Researcher: The target is a group 1 truncated hemoglobin from Myxococcia.

Target sequence: MSDFQSLGGEETLRPIIRSFIDRVYNDTIIGFFFMSIDKEQLIQREFEFAAQHLGAPITYTGTPIAQAHQKHPINNGHFHRRMWLLEQTLREHHVDEAIIERWLAHNKAFLKAVTNGMDCQD

Starting binder: MSEEDYSAEKMFKAMKIVAEENADSPFSRKVIEVLSKFKNVVNDMPESGPDEDLKKLEKKHGIDLAEARKLFYEFYPLHKDKMEKLMEEL

Folding the sequences together gives this model.
């Protein structure tokens, strides 16, 4: 059973992602970085990204997800702030600890791959 | 993921430029002051990320982050088109 199915599928994941992105946009630090970005579009992109690495059996169609592989985060504390907010959101939604660990690991690996100019999933 | 660092640096530069162009306004002058302190907080962020670190940074840099957020979110929409054009050019 995939983490997506174990979590409760789309009906469980969408509220979690919205909660996470609400926290990001309301954060006094990293919200500044997202001021110019459409919130609903970011929620949809983050949902698709999370569902994919959780093992969802559906195909996502979105050029923005593919283009996000070329993003360059800086190596400072605001990235770690984003990861901390994600972890807090998952814990408040009572996500299983093993799923949380894999989720955070996937995000860290993805950002490293993008910052080094590597293709996604290398 | 967006280009958060480059976007943040471009956002800082664009907001500073536009606020300085409008420095006859007390609102824009306040933006200039708070933006400088906010940039110092961002540059001083620890890798850990919890809320306790933010409280320490607020005291260290003499800034109320919640008030800074309100100020920036009020300023940005007023100058959105110019700031976004500048960010594309920077």
């Amino acid at each position: 059973m995939s983490d997506f199915q174990s979590l409760g599928g789309e009906e469980t994941l969408r509220p979690i992602i919205r909660s996470f992105i609400d926290r990001v946009y309301n954060d006094t630090i990293i919200g500044f970085f997202f001021m110019s970005i459409d919130k609903e579009q970011l929620i949809q992109r983050e949902f698709e990204f999370a569902a994919q690495h959780l093992g969802a059996p559906i195909t996502y169609t979105g050029t923005p997800i593919a283009q996000a592989h070329q993003k360059h985060p800086i190596n400072n504390g605001h990235f770690h702030r984003r990861m901390w907010l994600l972890e807090q959101t998952l814990r408040e939604h009572h996500v299983d600890e093993a799923i949380i660990e894999r989720w955070l690991a996937h995000n860290k690996a993805f950002l490293k791959a993008v910052t080094n100019g590597m293709d996604c999933q290398d | 993921m967006s280009e958060e660092d480059y976007s943040a640096e471009k956002m800082f530069k664009a907001m500073k430029i536009v606020a300085e162009e409008n420095a006859d306004s007390p609102f824009s002058r306040k933006v200039i002051e708070v933006l400088s302190k906010f940039k110092n907080v961002v540059n001083d962020m620890p890798e850990s990320g919890p809320d306790e670190d933010l409280k320490k940074l607020e005291k260290k840099h003499g800034i109320d982050l919640a008030e800074a957020r309100k100020l920036f979110y009020e300023f940005y929409p007023l100058h959105k088109d110019k700031m976004e054009k500048l960010m594309e050019e920077l």

Modeller: Every structure and outcome here is a computer prediction, not a laboratory measurement.

Researcher: The first step changes the binder's M to W at position 1, F to V at 12, S to I at 48 and F to M at 72. M1 rests on target R82, F12 and F72 on target F32, and S48 grazes target H80 and W84.

Modeller: The modelled interaction gets weaker, so we keep the starting design. W1 reaches target F49, F79 and F110, but V12 hardly meets F32. Thinner cover there may outweigh the new contacts, though no swap is isolated.

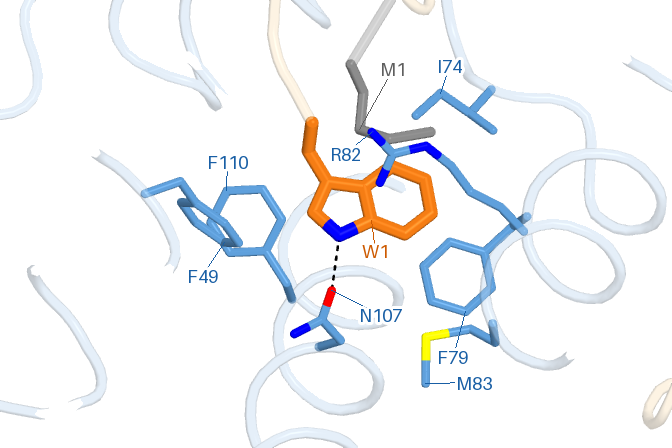
M to W at position 1 near target F49, F79 and F110, with the old side chain gray, the new orange and target residues blue. Throughout, dashed lines are the polar contacts of just the one model drawn; some don't hold up in repeat predictions, and the text doesn't count them.

Researcher: What about P to Y at position 50, a loop residue against target W84?

Modeller: The prediction is essentially unchanged, so P50 stays. Tyrosine also lies against W84, and the binder repositions; a ring apparently adds little here.

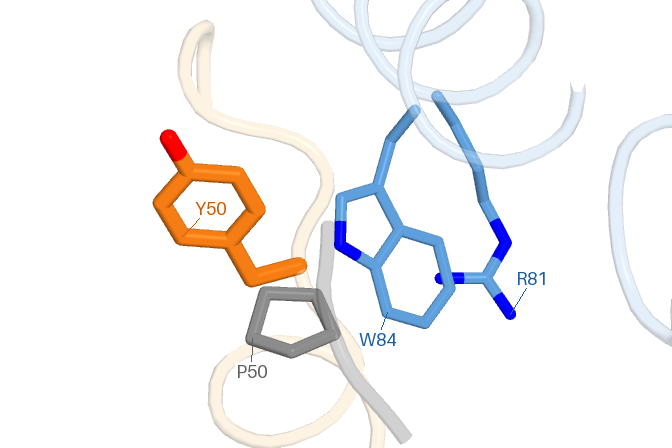
P to Y at position 50, beside target R81 and W84.

Researcher: Next come E to K at position 4, L to M at 35, G to Q at 49 and L to M at 54. E4 skims target F34, L35 meets F32, G49's backbone hydrogen-bonds to R81, and L54 contacts I29 and R81.

Modeller: No predicted gain or loss, and none is kept. The binder shifts and Q49 adds contact with target R81 and W84, perhaps offsetting the contacts that fade at the other positions.

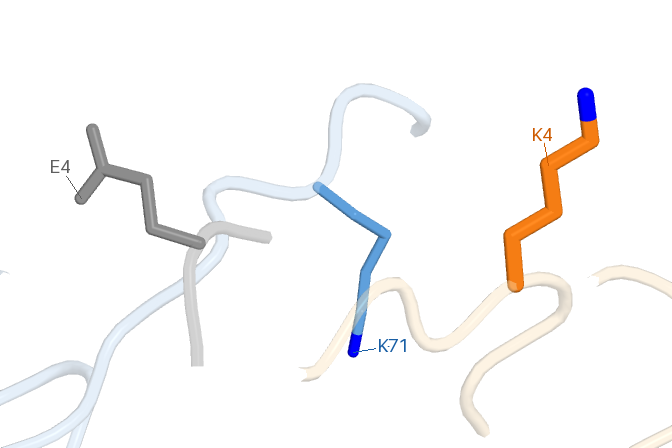
E to K at position 4 near target K71, with the old binder overlaid on the new pose.

Researcher: And M to Q at position 11, in the first helix against target F32 and M35?

Modeller: The modelled interaction holds steady, and M11 remains. Glutamine still touches target F32 and hydrogen-bonds to its backbone, possibly compensating for lost nonpolar contact.

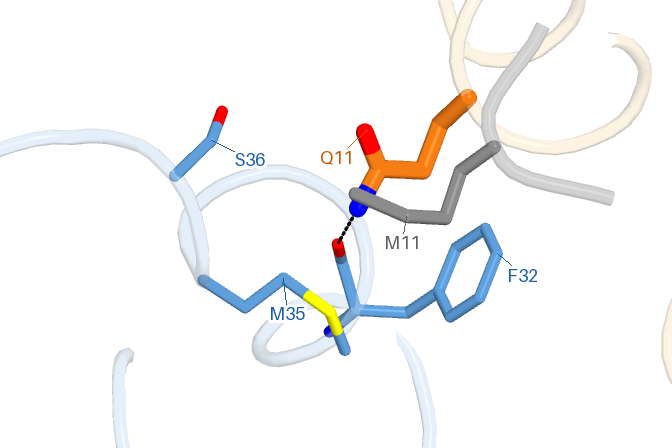
M to Q at position 11, with target F32, M35 and S36.

Researcher: How does L to E at position 54 fare? The leucine sits against target I29 and R81.

Modeller: About level in the prediction, so it is set aside. E54 hydrogen-bonds to target T28 and pairs with R81, but binder D51 loses its own salt bridge to R81. One acid seems simply to replace another.

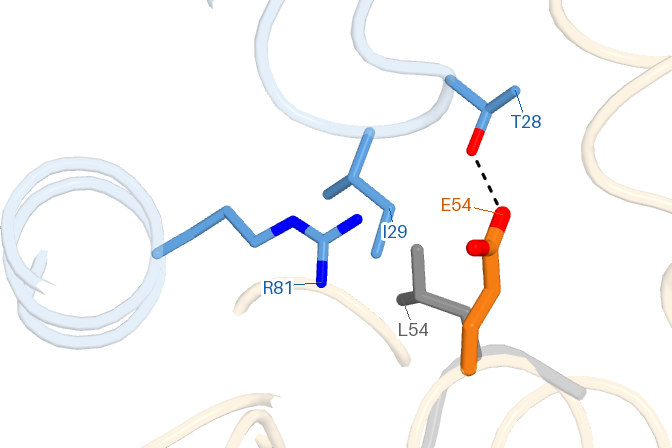
L to E at position 54, with target T28, I29 and R81.

Researcher: Now M to P at position 1, M to N at 11, F to W at 72 and Y to V at 76. M1 touches target R82; the others line target F32, M35 and S36.

Modeller: Predicted binding is similar, and nothing carries forward. P1 meets target F49 and Y60, while W72 spans F32 and M35. The larger ring may make up for reduced contact at 11 and 76.

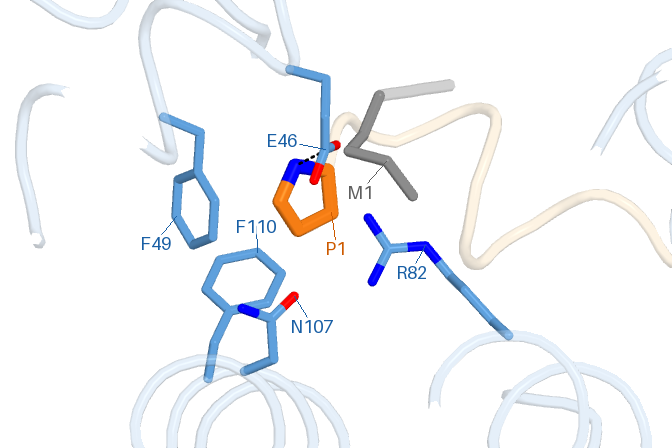
M to P at position 1 near target F49 and R82, with the old binder overlaid on the new pose.

Researcher: What of R to M at position 69? The arginine hydrogen-bonds to target Y25's backbone and touches N26 and T28.

Modeller: It makes no real difference to the prediction and is dropped. Methionine lies along target T28, G31 and F32, so nonpolar contact can apparently substitute for that bond.

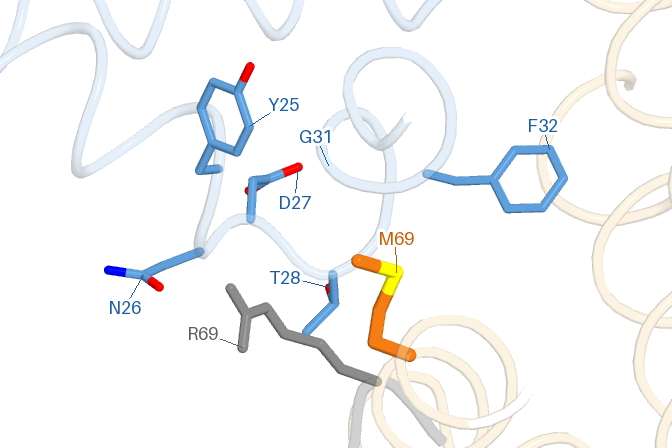
R to M at position 69, with target Y25, T28 and F32.

Researcher: Then P to G at position 46, a loop residue with no consistent hold on the target?

Modeller: The modelled interaction gets stronger, making this the best design so far. Glycine only brushes target N76, G77 and H80, so its contacts don't explain the gain. Removing proline's rigid ring may let the loop settle better.

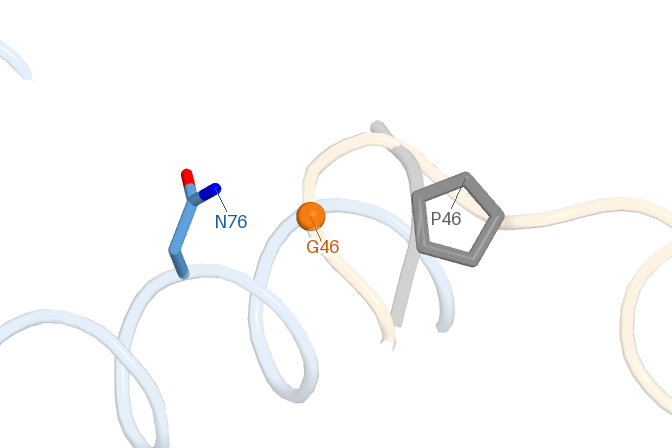
P to G at position 46 near target N76, with the old binder overlaid on the new pose.

Researcher: Building on that, take E to Q at position 3, E to L at 9, L to I at 65 and E to Q at 84. The glutamates graze target T63, I74 and S36 respectively; L65 contacts target T28 and I29.

Modeller: A predicted loss, so all are discarded. Q3 hydrogen-bonds to target Y60 and T63, and I65 keeps leucine's partners, but binder Y73 loses its bond to target Y25. The contacts offer no clear cause.

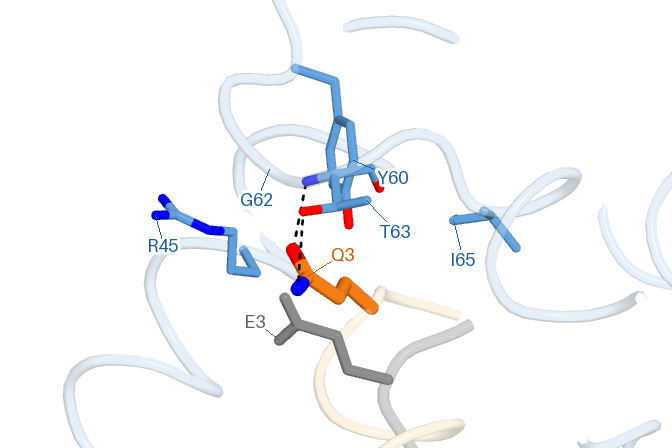
E to Q at position 3, with target R45, Y60 and T63.

Researcher: Consider M to G at position 1, F to L at 38, Y to K at 73 and Y to F at 76. M1 now reaches target Y60, R82 and F110, and F38 covers I29 and F32. Y73 bonds to the target backbone at Y25 and G31, and Y76 meets M35 and S36.

Modeller: Modelled binding weakens, and we leave these behind. G1 loses its hold, L38 gives up target I29 and K73 scarcely reaches M35, while F76 keeps its partners. Lost nonpolar contact is a plausible cause, but no single swap can be blamed.

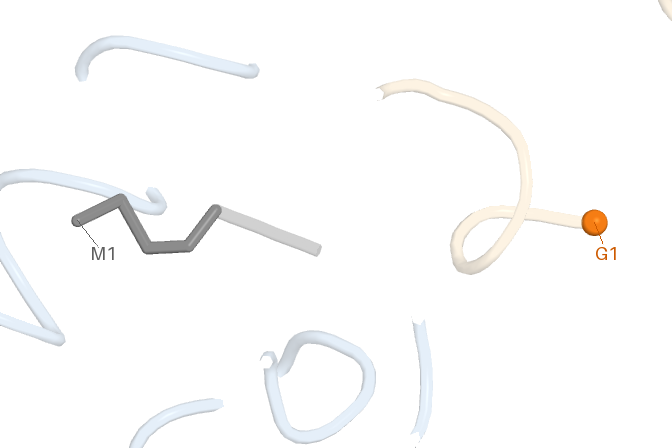
M to G at position 1, with the old binder overlaid on the new pose and no target residue close enough to draw.

Researcher: How about E to K at position 3, E to N at 4, E to L at 9 and E to I at 47? The first three skim target T63, F34 and I74; E47 leans on H80.

Modeller: The prediction hardly moves, so the glutamates stay. I47 still meets target H80 and the others make no lasting contact, suggesting these charges matter little in this pose.

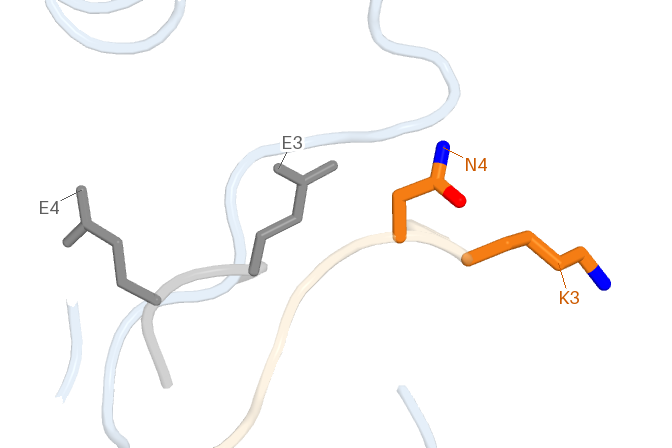
E to K at position 3 and E to N at 4, with the old binder overlaid on the new pose and no target residue close enough to draw.

Researcher: This step has Y to K at position 6, F to V at 12, V to N at 41 and Y to E at 73. Y6 has a backbone bond with target Q70, F12 contacts F32, F33 and I74, and V41 grazes I29. Y73 touches target Y25, G31 and M35.

Modeller: The predicted loss is large, and the set is rejected. The binder cannot be placed reliably, so its new contacts are unknown. Removing three aromatic rings and adding polar groups near a nonpolar surface may be too much together.

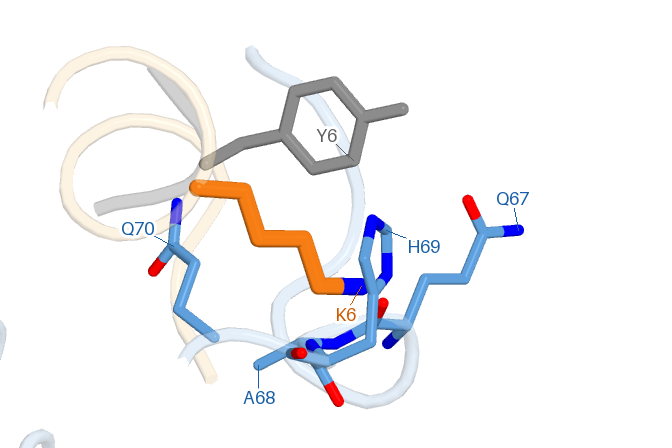
Y to K at position 6 near target H69 and Q70, with the variant overlaid on the earlier design's pose.

Researcher: What about F to Y at position 72, against target F32 and M35?

Modeller: Neutral in the model, so F72 stays for this step. Tyrosine keeps both contacts, and its hydroxyl seems to add little.

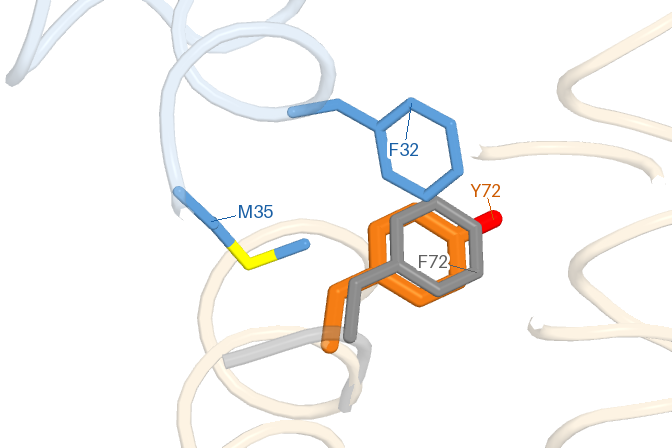
F to Y at position 72, with target F32 and M35.

Researcher: And F to Y at position 12, among target F32, F33 and I74?

Modeller: Predicted strength is comparable, and F12 is retained. Tyrosine keeps only target I74, but binder A8, E9 and M11 find new contacts, which may compensate.

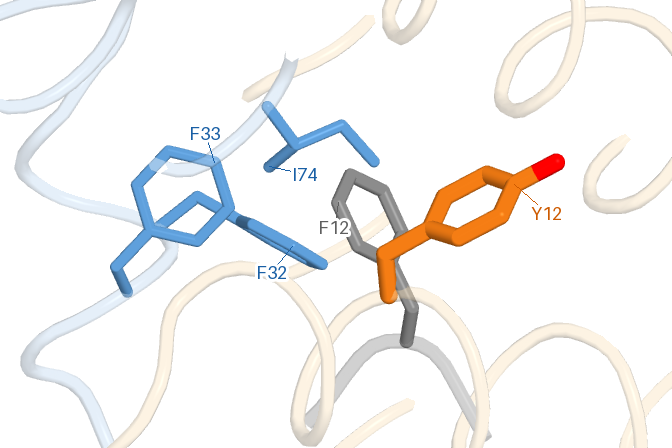
F to Y at position 12, with target F32, F33 and I74.

Researcher: Try R to F at position 69, where arginine currently hydrogen-bonds to target Y25 and N26.

Modeller: The modelled interaction is much the same, so arginine remains. The ring rests along target N26, D27 and T28. As with methionine, surface contact seems to replace hydrogen bonding.

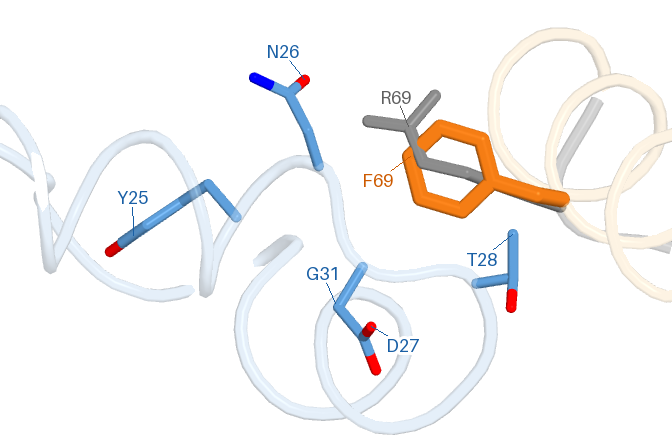
R to F at position 69, with target N26, D27 and T28.

Researcher: Next are E to N at position 3, M to V at 11, S to H at 48 and R to H at 69. E3 brushes target T63, and S48 brushes G77, H80 and R81. M11 meets target F32 and M35, and R69 bonds to Y25 and N26.

Modeller: These bring a predicted loss and are not kept. N3 and H48 make little or no contact, V11 trades target M35 for F33, and H69 touches only T28. The binder's loop also loses its backbone bond to target R81, which may contribute.

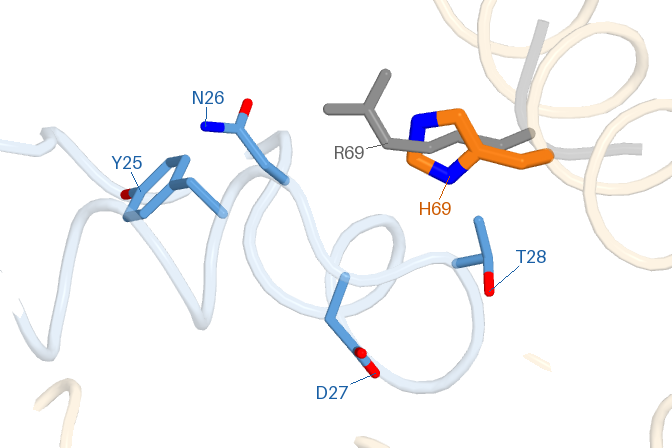
R to H at position 69, with target Y25, N26 and T28.

Researcher: What happens with E to R at position 4, Y to F at 6, F to W at 12 and L to F at 65? E4 skims target F34, Y6 bonds to Q70, F12 contacts F32, F33 and I74, and L65 meets T28 and I29.

Modeller: The prediction stays level, so none is adopted. R4 hydrogen-bonds to target Q41, F6 meets A68 and H69, and F65 keeps leucine's partners. W12 retains only F33, so gains and losses may cancel.

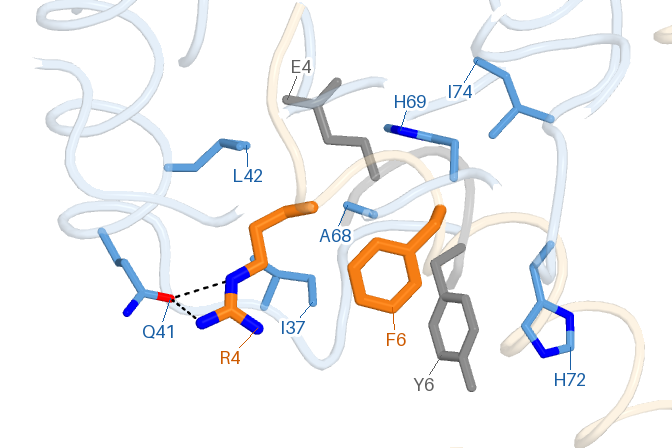
E to R at position 4 and Y to F at 6, with target Q41, A68 and H69.

Researcher: Now V to L at position 42, P to S at 50, F to Y at 72 and Y to K at 73. V42 touches target F33 and I74, P50 meets W84, and F72 covers F32 and M35. Y73 bonds to the target backbone at Y25 and G31.

Modeller: A predicted gain, and all four enter the best design so far. Binder L42 spans target I29, F33 and G77; S50 and Y72 keep their partners, while K73 loses the backbone bonds. Leucine's longer reach may help, though only the swap at 72 appears alone, where it is neutral.

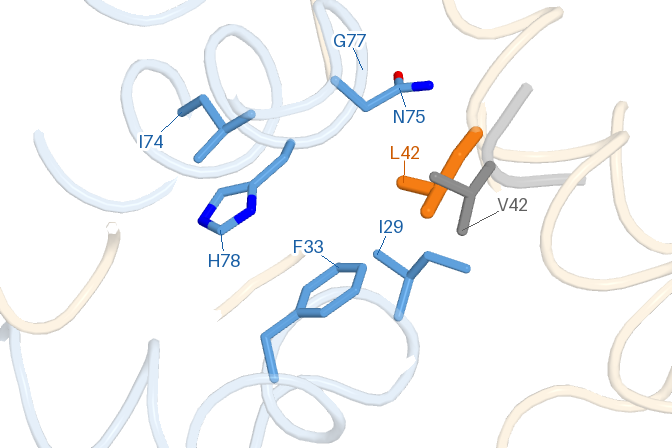
V to L at position 42, with target I29, F33 and G77.

Researcher: From there, take E to D at position 3, F to K at 38, V to W at 41 and K to L at 73. E3 now pairs with target R45 and bonds to Y60 and T63. F38 covers target I29 and F32, V41 meets I29, and K73 grazes M35.

Modeller: The modelled interaction gets far weaker, so these are discarded. D3 loses the polar network and K38 has no stable partner. W41 reaches target I29 and F32, and L73 meets M35, but binder M15 and L35 leave F32. Disruption of that nonpolar cluster and the lost bonds probably both matter.

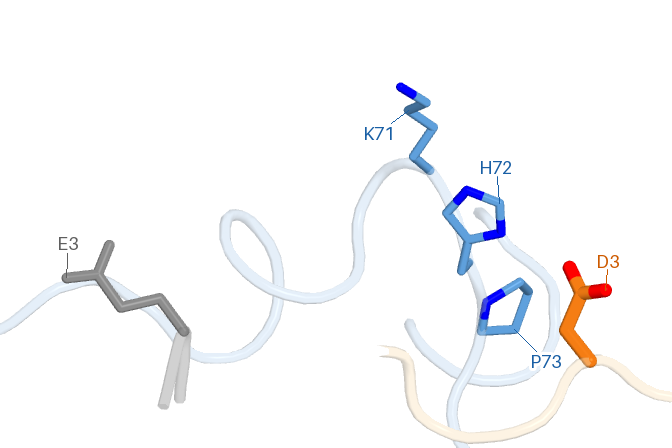
E to D at position 3 near target K71, H72 and P73, with the old binder overlaid on the new pose.

Researcher: Which design is best overall?

Modeller: The one carrying G46, L42, S50, Y72 and K73. Its predicted interaction is far stronger than the starting design's, with a confidently modelled interface.

Final binder: MSEEDYSAEKMFKAMKIVAEENADSPFSRKVIEVLSKFKNVLNDMGESGSDEDLKKLEKKHGIDLAEARKLYKEFYPLHKDKMEKLMEEL

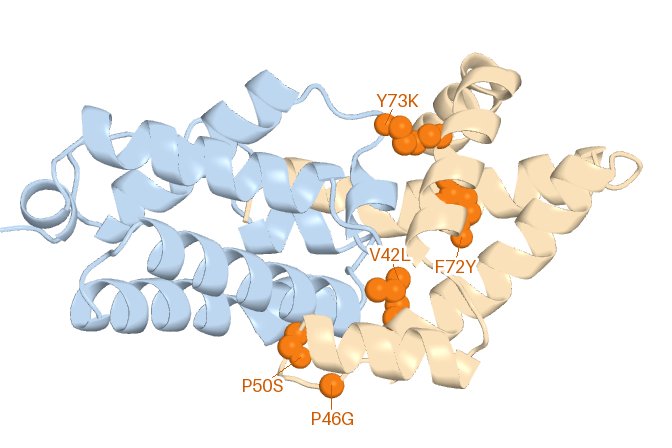
The final complex, with the target pale blue, the binder pale orange and side chains that differ from the start as orange spheres.

Researcher: What does this target want from a binder?

Modeller: The predictions favor nonpolar cover over target I29, F32, F33 and M35. The binder supplies it with rings at 12, 38, 72 and 76, and aliphatic side chains at 11, 15, 35, 41, 42, 45, 54 and 65. Around that patch, binder D51 pairs with target R81, E3 engages target R45, Y60 and T63, and M1 tucks against target I74, F79 and R82.

Glycine at binder position 46 is the only swap with a predicted gain on its own, while 11, 50, 54 and 69 tolerate quite different side chains. The predictions argue against shrinking the rings at 12 and 38 or putting a charge at 38, although that evidence comes entirely from combined swaps.